The target is galectin from Teleostei.

Target sequence: GYLVRSQSVLQLKPDSGPLSPPVTTWQCQWFQIDLGCDEDDLALHFNPRFNDDTDGTVLVCNSKIAGCWGDEKREIHNPLQRGSTFKIVLKLTGDMFEVEMPDGQEIQFPNREGLDVITYIRIKGDLKLTSFKIY

Starting nanobody (VHH) binder, numbered sequentially along the chain: EVQLVESGGGLVQAGGSLRLFCAASGFMRRVINSAWLRQAPGKRREWVALIQASGWTYYAKSVKDRFTISRDNAKNTVSLQMNSLKPEDTAIYFCAKILIIDGRSELSWGQGTQVTVSS

Co-folded model of the target and the binder:
Amino acid sequence: GYLVRSQSVLQLKPDSGPLSPPVTTWQCQWFQIDLGCDEDDLALHFNPRFNDDTDGTVLVCNSKIAGCWGDEKREIHNPLQRGSTFKIVLKLTGDMFEVEMPDGQEIQFPNREGLDVITYIRIKGDLKLTSFKIY
Amino acid sequence: EVQLVESGGGLVQAGGSLRLFCAASGFMRRVINSAWLRQAPGKRREWVALIQASGWTYYAKSVKDRFTISRDNAKNTVSLQMNSLKPEDTAIYFCAKILIIDGRSELSWGQGTQVTVSS
Repeated sequence: GYLVRSQSVLQLKPDSGPLSPPVTTWQCQWFQIDLGCDEDDLALHFNPRFNDDTDGTVLVCNSKIAGCWGDEKREIHNPLQRGSTFKIVLKLTGDMFEVEMPDGQEIQFPNREGLDVITYIRIKGDLKLTSFKIY
Repeated sequence: EVQLVESGGGLVQAGGSLRLFCAASGFMRRVINSAWLRQAPGKRREWVALIQASGWTYYAKSVKDRFTISRDNAKNTVSLQMNSLKPEDTAIYFCAKILIIDGRSELSWGQGTQVTVSS
């Protein structure tokens, strides 16, 4: 297993190379990166969408507390390109999560439950990982 | 097993106030995270207020500055003061206790108390 602590850095590099099946990469509707304790307690739910009914391409952040979603934070600027290779860095800096996007945009989201450690990581959606590092 | 009992719900006119209480049966020997959740008819359950074991609080945007979560360790209770109530606050309100140890969570919640806000 893995353990992500306060001040930790999580780096993801998905594989979207030209020979990858087009269904998994260029038809991606959304993906999510969940950091927390388990399925019912997610301190950060980071959910880039490419087919959002309201905003089209959007970055959605939320938390799940006691199995229940809270208020979304929506960032209209989504720099991610379908079918490309990119790097996302997720940091827990005590009271805040910081998500560093490939274009240098940094998204901040509060650590609402006050977690010191992340023991549950889920990556879901049409995304292939080529690199996954925890510092 | 931990039993949580919510009380203080009822019918209130818009603009009014209610105070909800959450009592636990002797399991408040440790300070833990507590939350109030709500579920309106036909809607998903959502959290509205959280008090961390440290005492730090967070509120849903829709209730911020109108609701106040607080904890009374001597009485083993957590309460939610709800002011300036609106019809959209109508819901069943649930108390939850969340114990986080070594990255694992243990969750308890009660049966809920109905809050109805008339226009």

All structures and outcomes described here are computational predictions, and none has been checked by experiment.

The first candidate carries p.Tyr58Ala in CDR2, where the binder's tyrosine rests against target Pro110 and Arg112. Computed binding goes down, and the starting design remains the incumbent, the best design so far. The alanine variant cannot be placed reliably on the target, possibly because a methyl group covers little of the surface that the ring did.

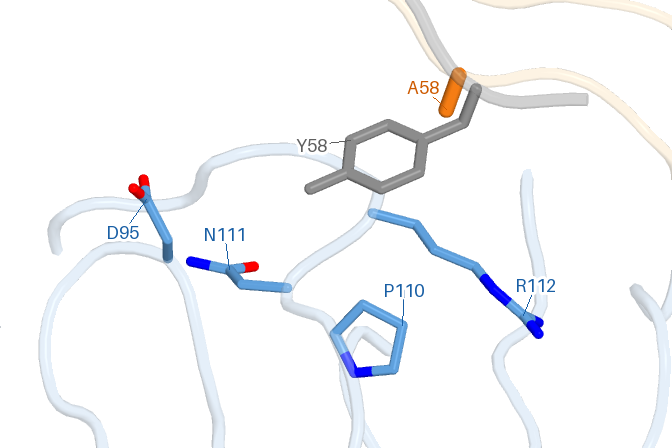
Binder substitution p.Tyr58Ala, with the old side chain in gray, the new one in orange, and target Asp95, Pro110, Asn111 and Arg112 in blue. Each close-up shows one of several predicted models, with close polar atoms joined by dashes; some don't hold up in repeat predictions, and the text doesn't count them.

In CDR3, p.Ser105Asp replaces a serine that hydrogen-bonds to target Asp38 and Asp41 and also lies against the latter. The substitution is predicted to be damaging. No dependable binding geometry emerges, but a carboxylate here would probably be repelled by these aspartates and could not donate hydrogen bonds as the hydroxyl does.

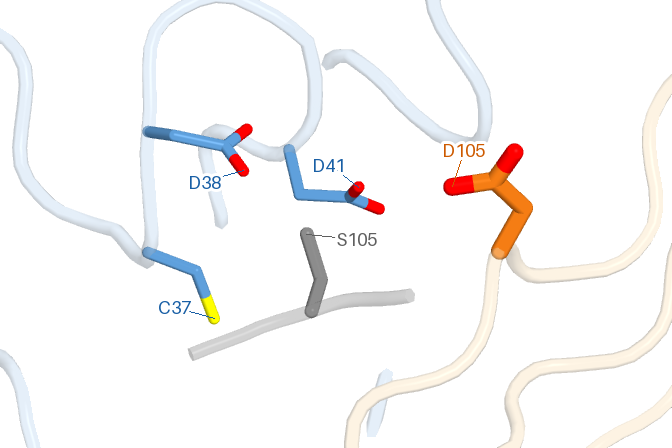
The p.Ser105Asp variant laid onto the incumbent's pose, beside target Cys37, Asp38 and Asp41.

With p.Ser105Gly, the same serine loses the side chain that reaches target Asp38 and Asp41. Computed binding goes down, and the binder's placement is again uncertain. Since glycine adds no charge, the missing hydroxyl may explain both results at this position, although extra loop flexibility could also contribute.

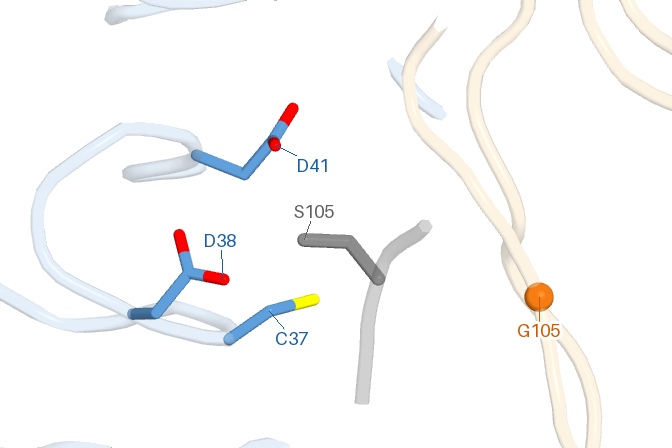
The p.Ser105Gly variant superimposed on the incumbent's pose, with target Cys37, Asp38 and Asp41.

The CDR1 substitution p.Asn33Tyr exchanges an asparagine that hydrogen-bonds to the backbone of target Glu113. It is predicted to be strongly advantageous, and this candidate becomes the incumbent. Tyr33 fits against target Asp41, Ile65 and Glu113, forming hydrogen bonds with Asp41, Glu113 and the backbone of Ala66. The ring probably fills space that asparagine leaves open while carrying a hydroxyl to polar partners.

Other contacts shift as well. Binder Arg30 gains a salt bridge to target Asp116, and binder Trp109 meets target Ala66. Binder Ser105 takes over from Ile100 in touching target Cys37, and gives up its hydrogen bond to target Asp41.

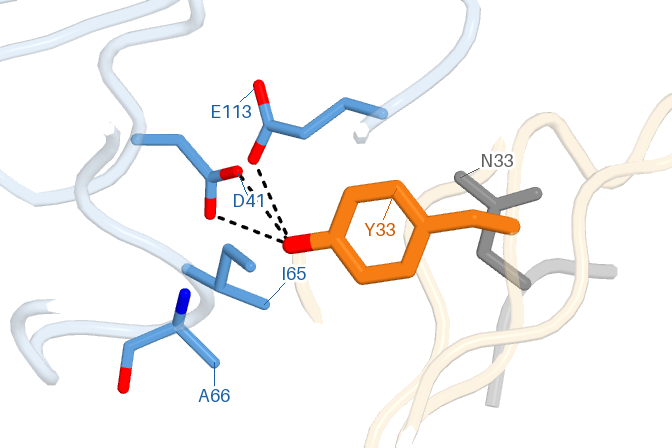
Substitution p.Asn33Tyr among target Asp41, Ile65, Ala66 and Glu113.

On this new background, p.Leu50Lys alters a CDR2 leucine seated against target Ile65 and Glu113. Computed binding goes down sharply. The model finds no convincing arrangement for the complex, so the cause is uncertain, but the site may need a branched hydrophobic group more than a charge partner for the nearby glutamate.

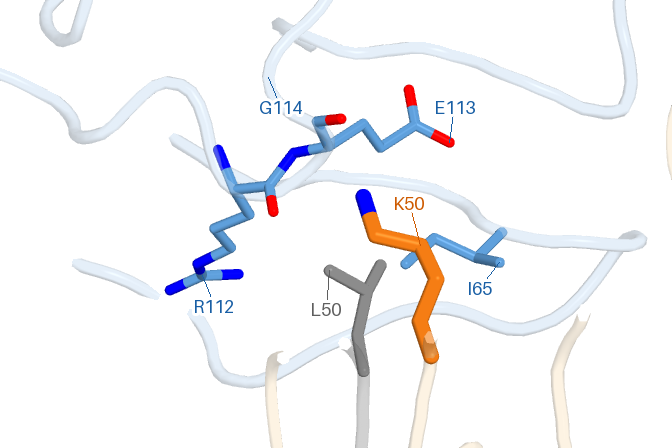
Substitution p.Leu50Lys with target Ile65, Arg112, Glu113 and Gly114.

Binder Gln52, also in CDR2, hydrogen-bonds to the backbone of target Asn111 and Arg112 and lies along Glu113 and Gly114. Changing it by p.Gln52Met is predicted to be severely damaging. No bound position can be assigned with confidence. Methionine is similar in length but lacks the amide, which suggests that bonding to this loop's backbone matters more than filling the space.

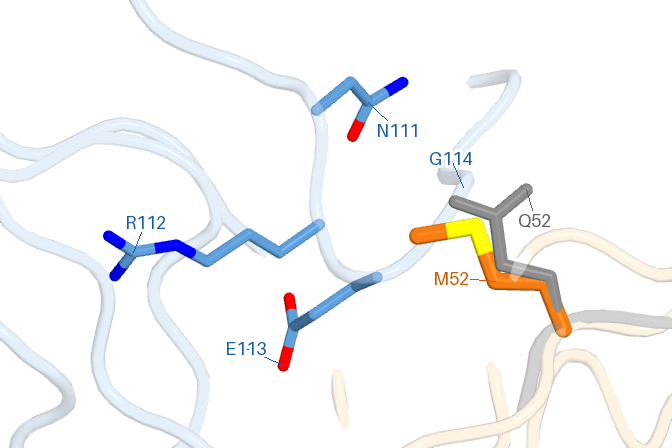
The p.Gln52Met variant laid onto the incumbent's pose, next to target residues Asn111 to Gly114.

Another candidate, p.Gln52His, puts an imidazole in place of the amide that bonds to target Asn111 and Arg112. Computed binding goes down by a large margin. His52 touches target Gly114 and hydrogen-bonds to its backbone, but the glutamine's other contacts disappear. The shorter, stiffer side chain apparently cannot present a polar group at the same spot.

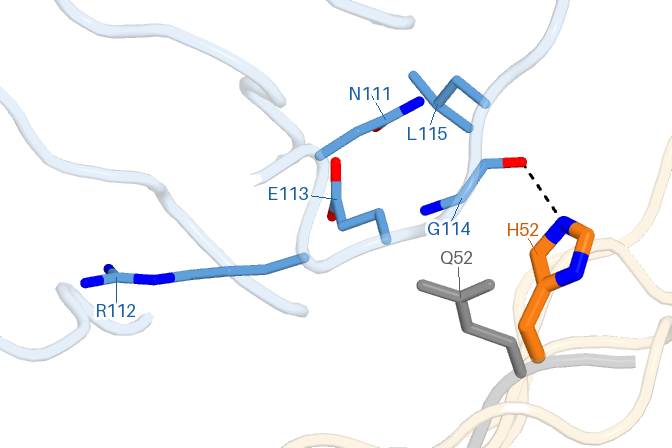
Substitution p.Gln52His alongside target residues Asn111 to Leu115.

The substitution p.Tyr33Arg removes the binder ring that engages target Asp41, Ile65, Ala66 and Glu113. The predicted effect is highly damaging, so tyrosine is retained. Arg33 forms salt bridges with target Asp41 and Glu113 but misses Ile65 and Ala66. Elsewhere, binder Trp47 gains contact with target Arg112, and binder Arg30 loses its bridge to target Asp116. Charge pairing seems a poor replacement for the tyrosine's shape and backbone hydrogen bond.

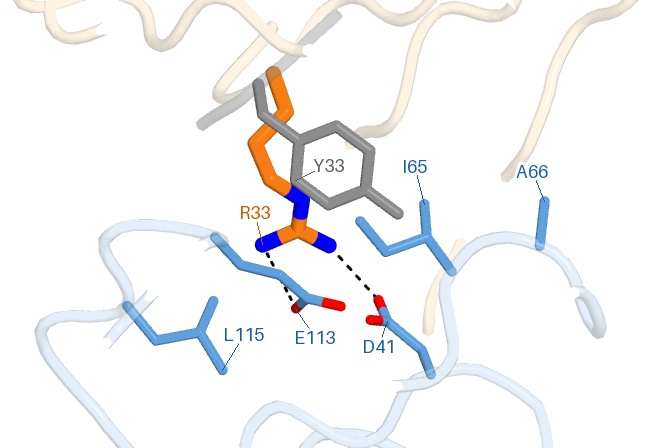
Substitution p.Tyr33Arg amid target Asp41, Ile65, Ala66, Glu113 and Leu115.

In CDR3, p.Ile98Arg replaces an isoleucine that only grazes target Asp41 in the incumbent. Computed binding goes up, and the substitution is carried forward with Tyr33. Arg98 lies against target Asp41 and forms salt bridges with both it and Asp38. A long, positively charged side chain plausibly complements these acidic strand residues, to which isoleucine offers no polar partner.

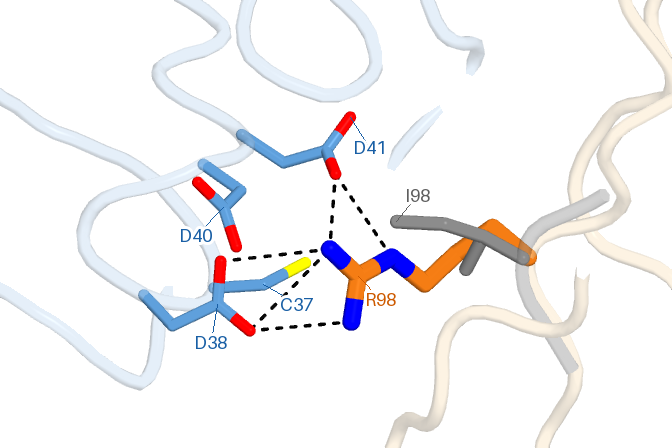
Substitution p.Ile98Arg near target Cys37, Asp38, Asp40 and Asp41.

Next, p.Arg98Gly strips away the side chain that pairs with target Asp38 and Asp41. This is predicted to be very damaging. Gly98 makes no lasting contact with the target, and binder Tyr33 no longer rests against target Asp41, although binder Gln52 gains packing against target Arg112. The lost salt bridges are the likely main cause, perhaps compounded by a looser CDR3.

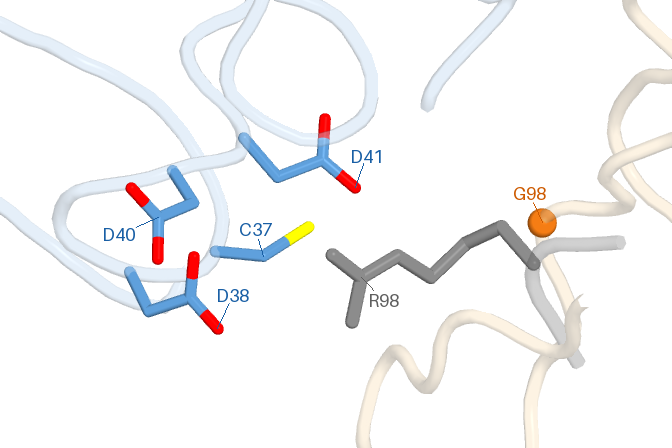
Target Cys37, Asp38, Asp40 and Asp41 around binder substitution p.Arg98Gly.

The candidate p.Arg30His changes the CDR1 arginine that forms a salt bridge with target Asp116. It is predicted to be tolerated, with essentially no change, and the incumbent stays. His30 has no persistent partner on the target. The bridge therefore appears to contribute little, as is common for ion pairs exposed to water.

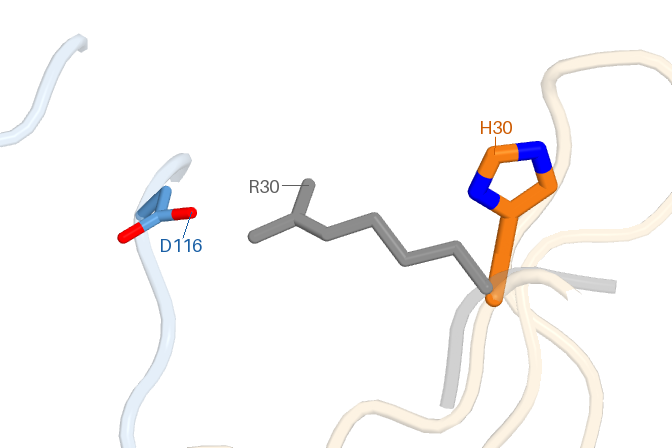
Substitution p.Arg30His shown with target Asp116.

In the incumbent, binder Tyr58 lies against target Ile65 and Arg112 and hydrogen-bonds to the latter. With p.Tyr58Arg, computed binding goes down. Arg58 still touches target Arg112, bringing like charges together, but loses the hydrogen bond and the Ile65 contact. Taken with the alanine result, this suggests that the position benefits from the tyrosine ring and that length alone is insufficient.

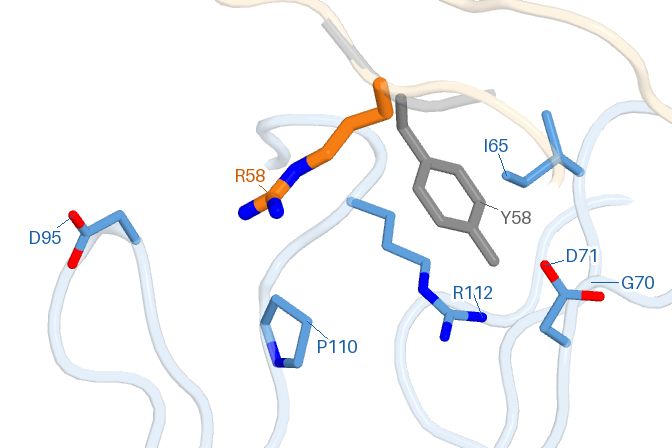
Substitution p.Tyr58Arg with nearby target residues, including Ile65, Pro110 and Arg112.

The substitution p.Leu50Arg returns to the binder leucine that contacts target Ile65 and Glu113. It is predicted to be strongly damaging. As with lysine, the complex has no well-defined modelled geometry. Both results fit the idea that a long, charged side chain is costly to accommodate beside the target's isoleucine.

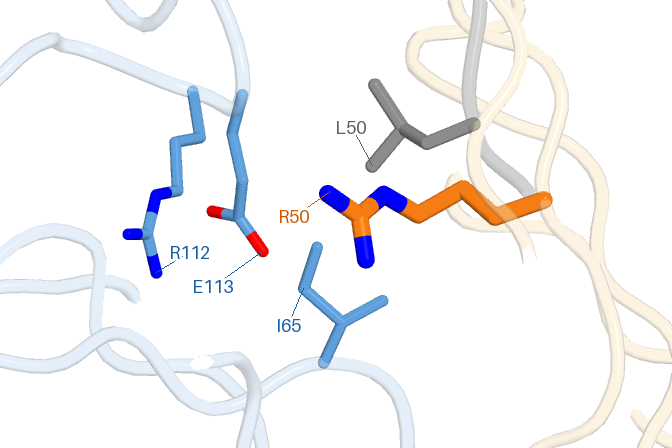
Substitution p.Leu50Arg beside target Ile65, Arg112 and Glu113.

In CDR1, p.Ile32Asn puts a polar residue where isoleucine touches target Leu115. Computed binding holds about level, and the substitution is not carried forward. Asn32 keeps the contact with that leucine, which suggests that it does not depend on a hydrophobic side chain.

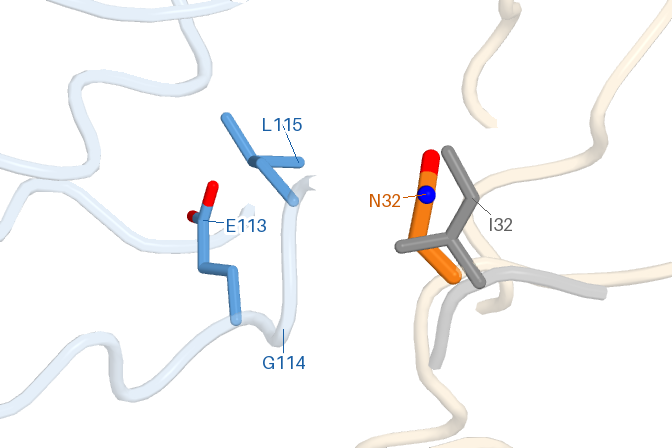
Substitution p.Ile32Asn near target Glu113, Gly114 and Leu115.

A charge reversal, p.Arg30Glu, alters the binder's salt-bridge partner for target Asp116. The change is predicted to be tolerated, with no clear gain or loss, and the incumbent keeps its arginine. Glu30 makes no stable contact with the target. It can probably turn away into solvent, and the result agrees with the histidine variant in suggesting that this bridge is dispensable.

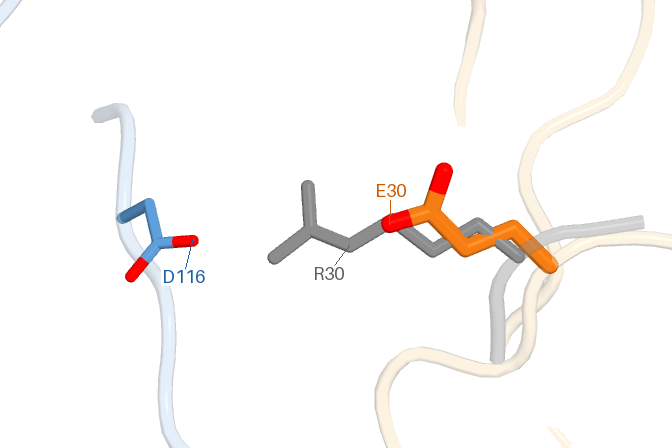
Target Asp116 and binder substitution p.Arg30Glu.

With p.Arg98Tyr, a neutral aromatic group replaces the arginine that bridges to target Asp38 and Asp41. Computed binding goes down steeply. Tyr98 rests on target Cys37 and engages neither aspartate. Because isoleucine, glycine and tyrosine all rank below arginine, positive charge with sufficient reach seems to matter more here than bulk.

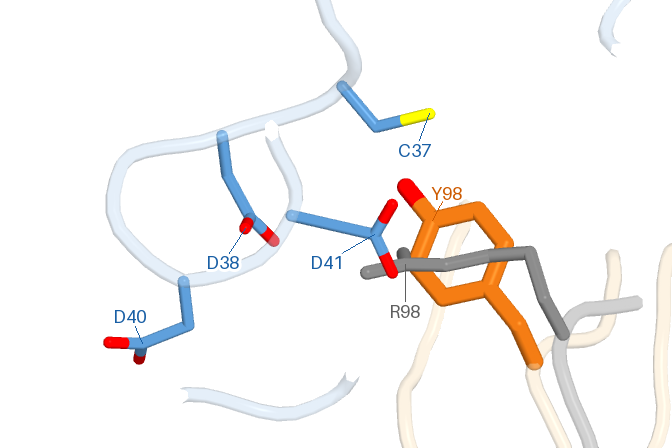
Substitution p.Arg98Tyr with target Cys37, Asp38, Asp40 and Asp41.

The candidate p.Gln52Glu swaps an amide for a carboxylate where the binder hydrogen-bonds to the backbone of target Asn111 and Arg112. The prediction is that this is damaging. Glu52 retains only the contact with target Gly114, and binder Ile32 parts from target Leu115. Glutamate has nearly the shape of glutamine but no side-chain hydrogen-bond donor. Together with methionine and histidine, it points to a need for a precisely placed donor.

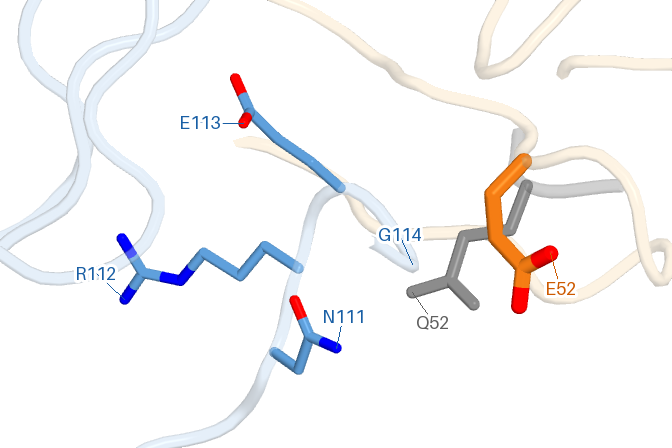
Substitution p.Gln52Glu along target residues Asn111 to Gly114.

In CDR2, p.Trp56Arg replaces a tryptophan that leans on target Asp95. The substitution is predicted to be advantageous, and the candidate becomes the incumbent. Arg56 preserves the contact and adds a salt bridge to the same aspartate. A guanidinium group is probably a better match for this acidic loop residue than a largely nonpolar indole.

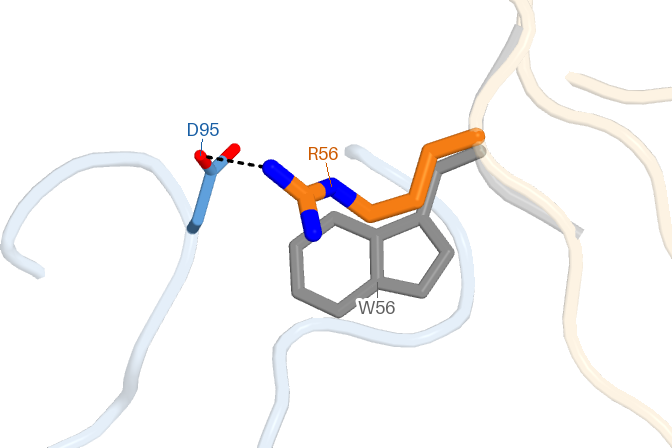
Substitution p.Trp56Arg beside target Asp95.

The best design overall combines p.Asn33Tyr, p.Trp56Arg and p.Ile98Arg. Its computed binding is far better than that of the starting design, and its interface is modelled with confidence.

Final binder sequence: EVQLVESGGGLVQAGGSLRLFCAASGFMRRVIYSAWLRQAPGKRREWVALIQASGRTYYAKSVKDRFTISRDNAKNTVSLQMNSLKPEDTAIYFCAKRLIIDGRSELSWGQGTQVTVSS

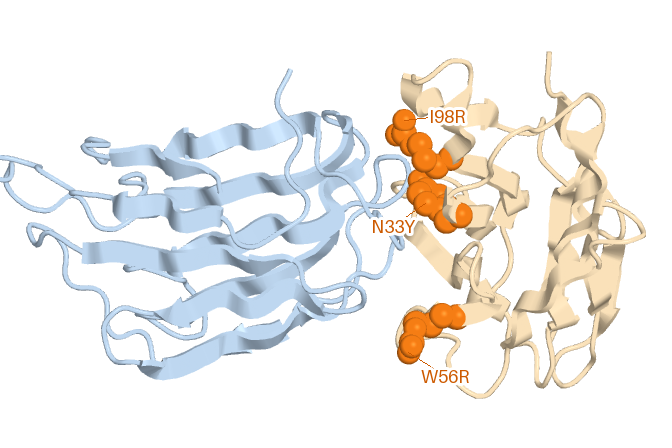
The whole final complex, with the target in pale blue, the binder in pale orange and the side chains that differ from the start as orange spheres.

Against this target, the predictions favor a binder that joins close packing around target Ile65 with well-placed polar groups. Tyrosine at binder position 33 gives the largest predicted gain, spanning target Asp41, Ile65, Ala66 and Glu113. Arginine is preferred at position 98, facing target Asp38 and Asp41, and at position 56, facing target Asp95. Along the target stretch from Pro110 to Gly114, the favored binder residues are a hydrophobic leucine at 50, a glutamine at 52 to bond with the backbone, and a tyrosine at 58.

Serine is preferred to aspartate or glycine at binder position 105 in the starting design, although it is not among the final contacts. Binder positions 30 and 32 accept the substitutions tried. The framework residues Leu37, Arg45, Trp47, Lys61 and Trp109, together with Leu107 of CDR3, meet the target loop from Ile65 to Asp71, but no candidate tests their importance.

The predictions argue against adding positive charge simply because the site is rich in acidic residues, since it is disfavored at binder positions 33, 50 and 58. They also disfavor acidic side chains at 52 and 105, loss of the amide at 52 or the ring at 58, and removal of the charge at 98.